# A nanobody against bacterial spermidine N(1)-acetyltransferase

The nanobody covered a patch of bacterial spermidine N(1)-acetyltransferase where strands bearing hydrophobic side chains met helix ends and glycine-rich loops.

Target sequence: MAYGWEGSKTRLVPLDKERHLDNALVWLNDPEVTEWVLIGDFPLTRLAEEKFFDRVMGGDEREVAFAIESLEGEHIGFSGIHRIDFRHGTAMTGTIIGSKDHWGKGLGTDAARTRAQYAFDVLGLRLLMSSVLDGNERSLRMQLAVGYVEIGRIPQRFWKRGAYRDEILTCLTREAFLRES

Starting nanobody, numbered sequentially rather than by an antibody scheme: QVQLQESGGGLVQAGGSLRLSCAASERISSFYATGWFRQGPGKEREFAAAIVERTGSTKYADSVKGRFTISRDNDKNTVYLQMNSLKPDDTAVYYCAAGLPYHILAGNTDNSKTYWGQGTQVTVSS

Predicted starting complex, target first:
């Protein structure tokens, strides 16, 4: 059994096609799950998702993605560290809970906190960045609970759900994370 | 290309100690981890311990936690596994591996970017 990173409510594990690919296809093609993210604006094919899994599973210094499992072993979402820049110690981050039955229970917050711990302690990063579309209240609350802070907005950057939406920019420093932990 | 060479294996009585060494032919990437994996008779290879070069972060399998300690000597490009309170169930060929932390620390090494040593036998008699 692969060794994972465990939070208080979730476990982050490496991507595994047999365990996690089918759910990715279901969730990332579900307009309710992708209501506030851009990935669901176009149909996601099995081939495209397999290429993503192969890239991450095969190893990439600039990108890490985990499956989120409940402590009972149920696959509930994904959390990732993207555009990793070891020269500057920075990365972009994101978390999605695809299993609707697990929404509103703090599981996304726990997973994002566990991922931040990995980014700071294992990878040695110093600054994590993220963004949410204006209107995505659940994602913004999750980021704030982990310790991210809003640093700005790009007005009407993306078309989504019939309107141009602001992009809310957030960040989390290693120092701020340690204070909130 | 980085080559890994294990040493320090041998025969020891239960309760005893051994220290394994994994010497790298050159300094590995600071973004890599070095880990120890073991394969007992008739068993699959399993993760035992790892250390991340850049951060010194360590991880241990539950079966060895508290008994094994991984450390490194950057001047000698060498990672050590101190094995205390050895049990017959610890009998295995111990392999050193190096690669990305995502793979090494998770014990998921089926990829082309992981470097392996040839292994050293540890035998714990009762």
């Amino acid at each position: 059994m692969a060794y994972g990173w465990e939070g208080s409510k979730t476990r982050l594990v490496p991507l595994d096609k047999e365990r996690h690919l089918d759910n990715a296809l279901v969730w990332l093609n579900d307009p309710e799950v992708t209501e506030w993210v851009l990935i669901g604006d176009f149909p996601l094919t099995r081939l495209a998702e397999e290429k993503f899994f192969d890239r991450v599973m095969g190893g990439d210094e600039r990108e890490v993605a985990f499956a989120i499992e409940s402590l009972e072993g149920e696959h509930i979402g994904f959390s990732g560290i993207h555009r990793i820049d070891f020269r500057h110690g920075t990365a972009m981050t994101g978390t999605i809970i695809g299993s609707k039955d697990h929404w509103g229970k703090g599981l996304g917050t726990d997973a994002a906190r566990t991922r931040a711990q990995y980014a700071f302690d294992v990878l040695g990063l110093r600054l994590l960045m993220s963004s949410v579309l204006d209107g995505n209240e659940r994602s913004l609350r999750m980021q704030l609970a982990v310790g991210y802070v809003e640093i700005g907005r790009i007005p009407q950057r993306f078309w989504k759900r019939g309107a141009y939406r602001d992009e809310i920019l957030t960040c989390l420093t290693r120092e701020a994370f340690l204070r909130e932990s | 290309q980085v080559q890994l060479q294990e040493s320090g294996g041998g025969l020891v009585q239960a309760g005893g100690s051994l220290r394994l060494s994994c010497a790298a032919s050159e300094r590995i990437s600071s973004f890599y981890a070095t880990g120890w994996f073991r394969q007992g008779p008739g068993k699959e290879r399993e993760f035992a311990a790892a250390i991340v070069e850049r951060t010194g972060s360590t991880k241990y399998a539950d079966s060895v936690k508290g008994r094994f300690t991984i450390s490194r000597d950057n001047d000698k490009n060498t990672v050590y596994l101190q094995m205390n309170s050895l049990k017959p169930d610890d009998t295995a060929v111990y392999y050193c591996a190096a690669g990305l932390p995502y793979h090494i620390l998770a014990g998921n090494t089926d990829n082309s970017k992981t470097y392996w040593g040839q292994g050293t036998q540890v035998t714990v008699s009762s």

The binder's CDR3 lay across target Trp5, Pro14, Val64, Phe66 and the Val56 to Asp60 stretch, while CDR1 and CDR2 reached Phe86 and the helix end at Asp121 to Gly124. All structures and effects came from comparing computed models, and nothing was measured. Each variant was built on the best design so far, the template, and compared with it.

## 1. Positions 54, 102 and 111

Binder Arg54 was mutated to Phe, Tyr102 to Ile and Asn111 to Leu. Arg54 had hydrogen-bonded to the target backbone at Leu123 and Gly124, Tyr102 had nestled among Pro14, Val56, Val64 and Phe66, and Asn111 had grazed Gly58. The calculation strongly disfavored the variant and placed it nowhere reliably. Phenylalanine cannot supply arginine's hydrogen bonds, which may have contributed.

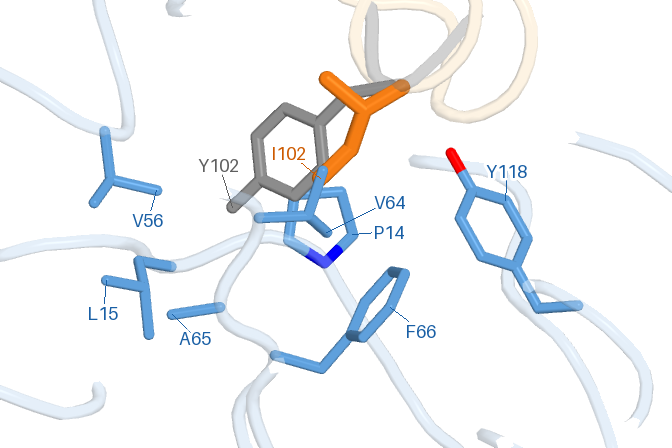
Tyr102 to Ile on the template's pose near target Pro14, Val64 and Phe66, with the old side chain gray, the new one orange and target residues blue. Dashes in these pictures mark polar contacts in a single prediction; the description keeps to bonds found in a majority of the models.

## 2. Positions 33, 59 and 103

Binder Ala33, which had no lasting contact, became Leu. Lys59, against target Tyr3, and His103, bonded to the target's Met57 backbone, both became Tyr. This set was heavily disfavored, and its docking was uncertain. Three larger side chains may have been hard to accommodate together.

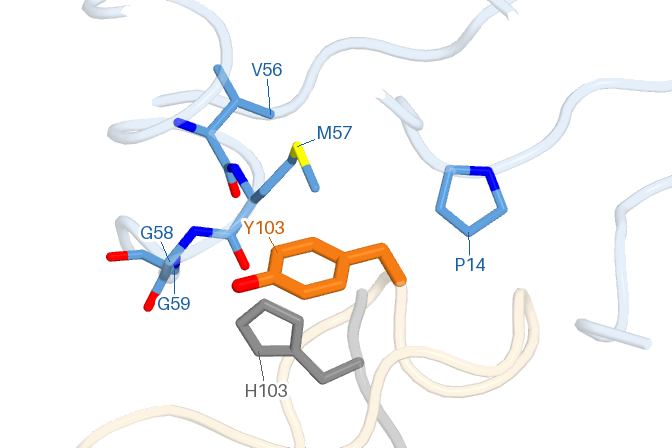
His103 to Tyr on the template's pose near target Pro14, Met57 and Gly59.

## 3. Positions 100, 101 and 111

The binder mutations were Leu100 to Lys, Pro101 to Ala and Asn111 to Tyr. Leu100 had rested on target Gly59 and Asp60, while the other two had made only glancing contact. The variant was strongly disfavored, with no dependable pose. Placing a positive charge near an acidic loop was evidently not enough in this combination.

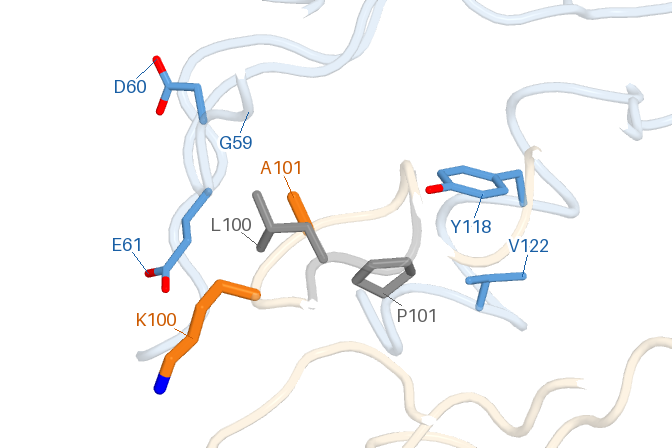
Leu100 to Lys and Pro101 to Ala on the template's pose near target Asp60, Glu61 and Val122.

## 4. Positions 31, 102 and 103

Binder Phe31, which leaned on target Phe86, became Trp, alongside Tyr102 to Ile in the hydrophobic patch and His103 to Asn beside target Met57. The calculation disfavored this by a wide margin. The complex was too uncertain to reveal a cause.

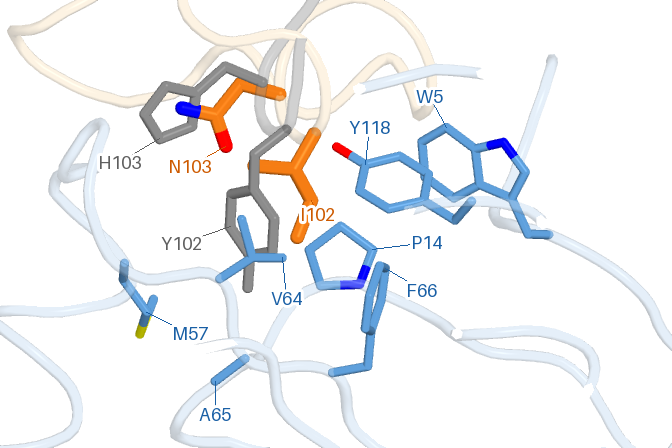
Tyr102 to Ile and His103 to Asn near target Trp5, Met57 and Phe66.

## 5. Positions 31, 57 and 101

Binder Phe31 went to Leu, Ser57 to Thr and Pro101 to Gly. Phe31 had met target Phe86, and the other two had brushed the area around Val122. The result was sharply disfavored and lacked a trustworthy pose. Glycine in place of rigid proline may have loosened CDR3.

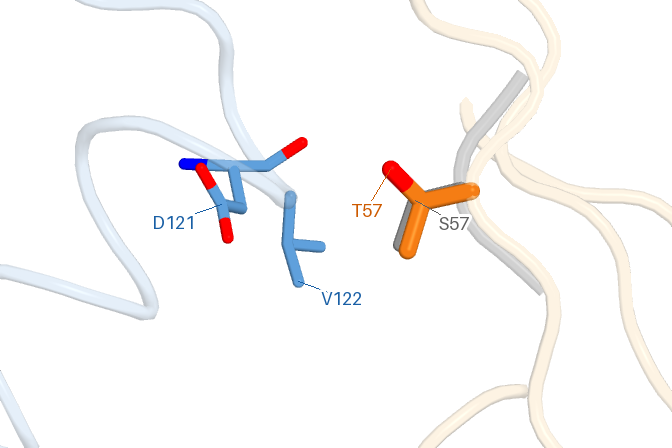
Ser57 to Thr on the template's pose near target Asp121 and Val122.

## 6. Positions 31, 59 and 106

This variant combined binder Phe31 to Asn, Lys59 to Tyr and Ala106 to Arg. The first two had touched target Phe86 and Tyr3, respectively, and Ala106 had sat against Trp5 and Pro14, its backbone bonded to that of Tyr3. The variant was strongly disfavored, and no clear binding mode emerged. Arginine was plausibly too large for alanine's place.

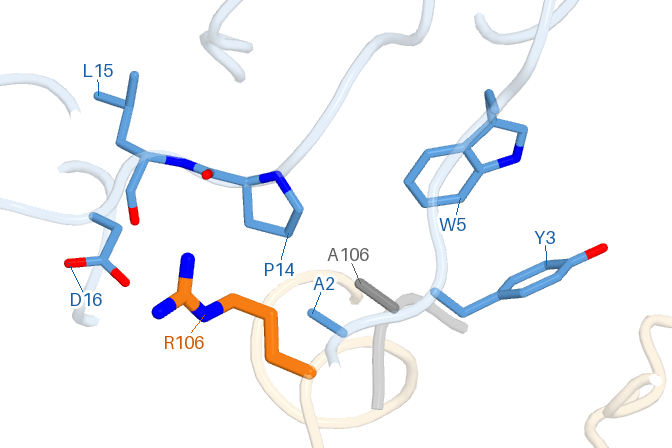
Ala106 to Arg on the template's pose near target Tyr3, Trp5 and Pro14.

## 7. Positions 31, 102 and 105

Binder Phe31 became Trp, Tyr102 became Asp and Leu105 became Arg. Phe31 had contacted target Phe86, Tyr102 the patch around Phe66, and Leu105 both Trp5 and Val122. The calculation heavily disfavored the trio, leaving its placement unresolved. Charged groups are costly to bury against nonpolar surfaces, a likely problem at both CDR3 sites.

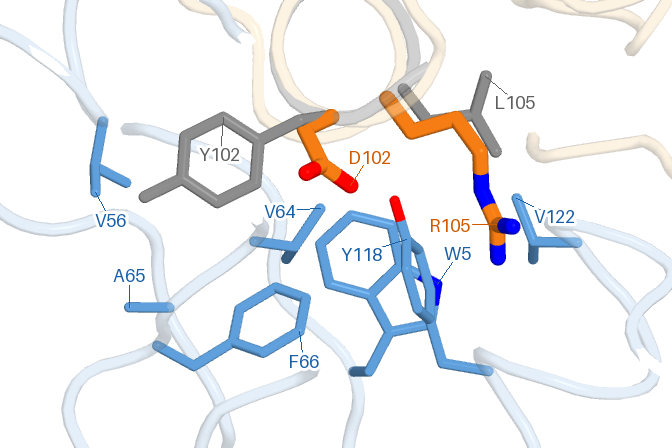
Tyr102 to Asp and Leu105 to Arg on the template's pose near target Trp5, Phe66 and Val122.

## 8. Positions 31, 55 and 102

Binder Phe31 to His and Tyr102 to Lys, facing target Phe86 and Phe66 respectively, accompanied Thr55 to Pro. Thr55 had hydrogen-bonded to the target backbone at Asp121 and Val122. The variant was strongly disfavored and had no credible pose. Proline cannot donate a hydrogen bond, and lysine probably suited the hydrophobic patch poorly.

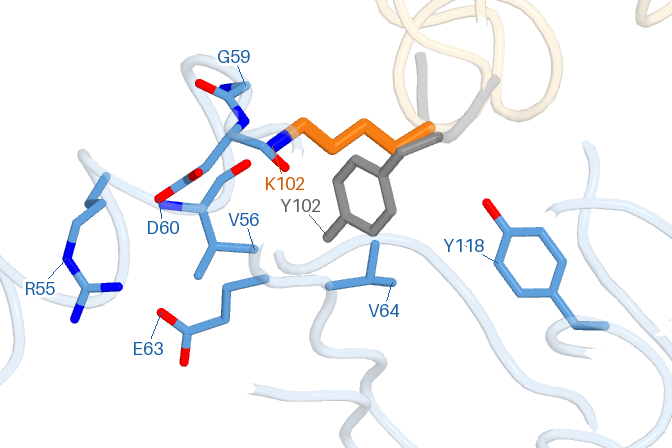
Tyr102 to Lys on the template's pose near target Val56, Asp60 and Val64.

## 9. Positions 31, 52 and 55

The binder mutations were Phe31 to Tyr beside target Phe86, Val52 to Ala at a faint contact with Val122, and Thr55 to Ile at the helix end. These too were greatly disfavored, and the model could not settle on a complex. Losing threonine's hydroxyl may have left target carbonyls without a partner.

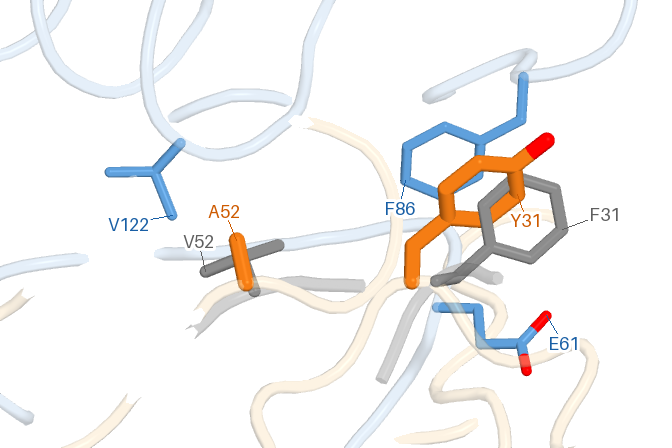
Phe31 to Tyr and Val52 to Ala on the template's pose near target Glu61, Phe86 and Val122.

## 10. Positions 31, 59 and 101

Binder Phe31 became Ser, Lys59 became Arg and Pro101 became Ile. The first two had touched target Phe86 and Tyr3, while Pro101 had only skimmed Trp5, Tyr118 and Val122. The calculation favored this variant, and it became the template.

Ser31 and Arg59 kept their predecessors' partners, and Ile101 reached target Leu123. Binder His103 gained packing against Met57 and a hydrogen bond to the Val56 backbone, although Leu105 left Val122 and Ala106 lost its bond to Tyr3. Isoleucine may have filled nonpolar space that proline left open, but no mutation was tested alone.

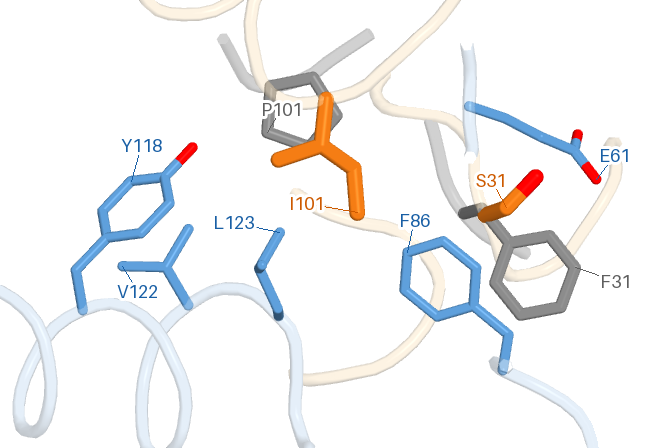
Pro101 to Ile and Phe31 to Ser near target Phe86, Val122 and Leu123.

## 11. Positions 57, 59 and 102

Binder Ser57 went to Thr, Arg59 to Phe and Tyr102 to Met. Ser57 had grazed target Asp121 and Val122, and Arg59 had lain on Tyr3. Tyr102 had filled the hydrophobic patch and bonded to the Leu15 and Ala65 backbone. The set was strongly disfavored.

Thr57 bonded to the target's Asp121 backbone, Phe59 met Val122 instead of Tyr3, and Met102 touched Trp5, Pro14 and Phe66. Binder Ile101 lost Leu123 and Leu100 lost Asp60, suggesting that CDR3 sat less well despite the new contacts.

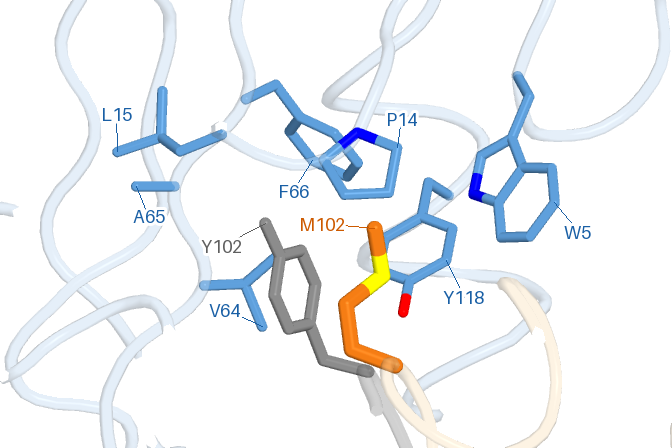
Tyr102 to Met near target Trp5, Pro14 and Phe66.

## 12. Positions 54, 59 and 108

This variant carried binder Arg54 to Lys, Arg59 to Tyr and Asn108 to Tyr. Arg54 had bonded to the target backbone at Phe86, Leu123 and Gly124, Arg59 had touched Tyr3, and Asn108 had no regular partner. The calculation strongly disfavored it and found no reliable pose. Lysine keeps the charge but may not bridge carbonyls as arginine's broad guanidinium group can.

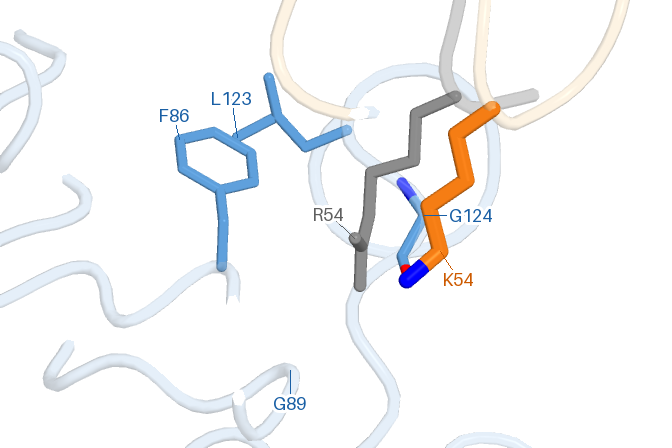
Arg54 to Lys near target Phe86, Leu123 and Gly124.

## 13. Positions 31, 101 and 113

Binder Ser31 became Gln, Ile101 became Phe and Lys113 became His. They had contacted target Phe86, Leu123 and the Gly59 backbone, respectively. The combination was heavily disfavored, its docking uncertain. A ring may have crowded the space by Leu123, or histidine may have been too short to reach Gly59.

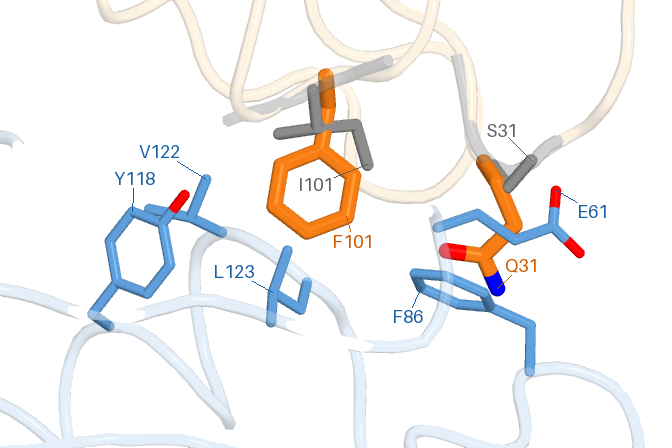
Ser31 to Gln and Ile101 to Phe on the template's pose near target Glu61, Phe86 and Leu123.

## 14. Positions 102, 103 and 108

The binder mutations were Tyr102 to Val, His103 to Phe and Asn108 to Val. Tyr102 had occupied the hydrophobic patch, His103 had bonded to the target backbone at Val56, Met57 and Gly59, and Asn108 had been largely free. This variant was favored by the calculation and became the template.

Val102 lay against target Trp5, Val64 and Phe66, Phe103 covered Pro14, Met57 and Gly59, and Val108 just reached Ala2. Binder Ser31 gained a hydrogen bond to Glu61, and Ala106 recovered its bond to Tyr3. With Phe103 taking over Pro14, the pair may have shared the nonpolar surface well enough to offset their lost hydrogen bonds. That could explain why the similar Ile102 had fared differently with other neighbors, though the effects were never separated.

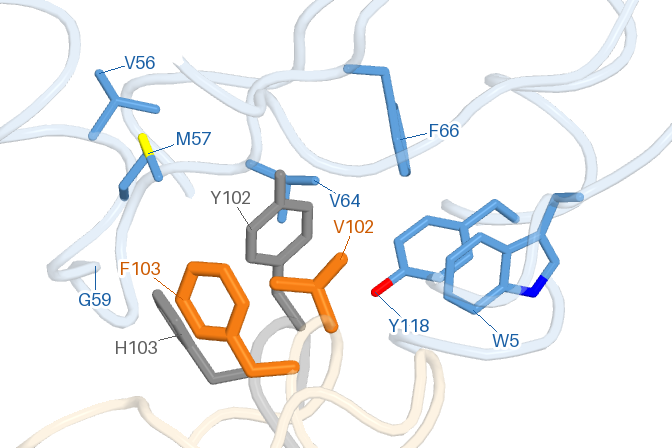
Tyr102 to Val and His103 to Phe near target Trp5, Met57, Val64 and Phe66.

## 15. Positions 55, 100 and 111

Binder Thr55 went to Asn, Leu100 to Met and Asn111 to Leu. Thr55 had bonded to the target's Val122 backbone and touched Leu123, Leu100 had spanned Gly59 to Glu61, and Asn111 now bonded to the Met57 and Gly58 backbone. The calculation disfavored the variant, so the template stayed.

Asn55 kept the hydrogen bond but not the Leu123 contact, Met100 touched only Gly59, and Leu111 traded its bonds for packing on Asp16 and Met57. Binder Ser112 gained a bond to Met57, but Phe103 and Lys113 both lost Gly59. A looser hold on this stretch probably contributed.

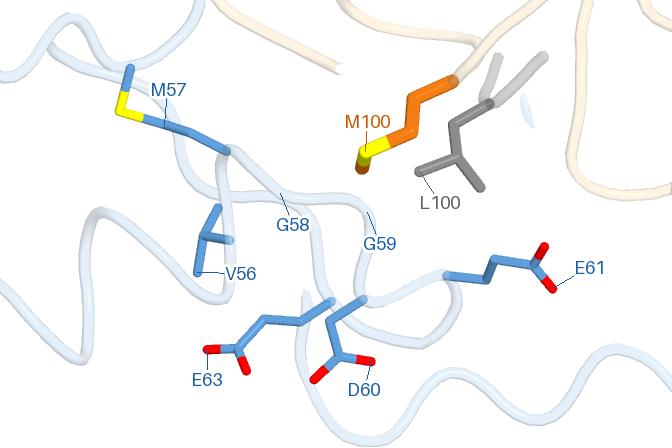
Leu100 to Met near target Gly59, Asp60 and Glu61.

## What the target wants

Variant 14 was the best design, strongly favored over the start and with a confidently predicted interface. It carried Phe31 to Ser, Lys59 to Arg, Pro101 to Ile, Tyr102 to Val, His103 to Phe and Asn108 to Val.

Final sequence: QVQLQESGGGLVQAGGSLRLSCAASERISSSYATGWFRQGPGKEREFAAAIVERTGSTRYADSVKGRFTISRDNDKNTVYLQMNSLKPDDTAVYYCAAGLIVFILAGVTDNSKTYWGQGTQVTVSS

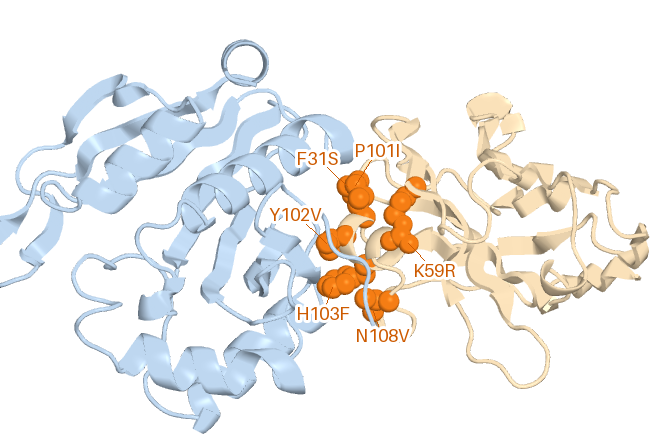
The final complex, with the target pale blue, the binder pale orange and side chains that differ from the start as orange spheres.

The predictions favored a nonpolar CDR3 core: binder Ile101 on target Leu123, Val102 on Trp5, Val64 and Phe66, Phe103 on Pro14 and Met57, and Leu105 and a small Ala106 on Trp5. Around it, they favored hydrogen-bond donors facing exposed target backbone, with Arg54 and Thr55 at the Val122 to Gly124 helix end and Asn111 and Lys113 along Met57 to Gly59. Binder Ser31 paired with target Glu61, Arg59 lay on Tyr3, and Leu100 covered Gly59 to Glu61.

The predictions argued against charges at binder positions 102, 105 and 106, aromatic rings at 59, and replacing the donors around the core. Because every mutation came with others, these preferences describe combinations more securely than single residues.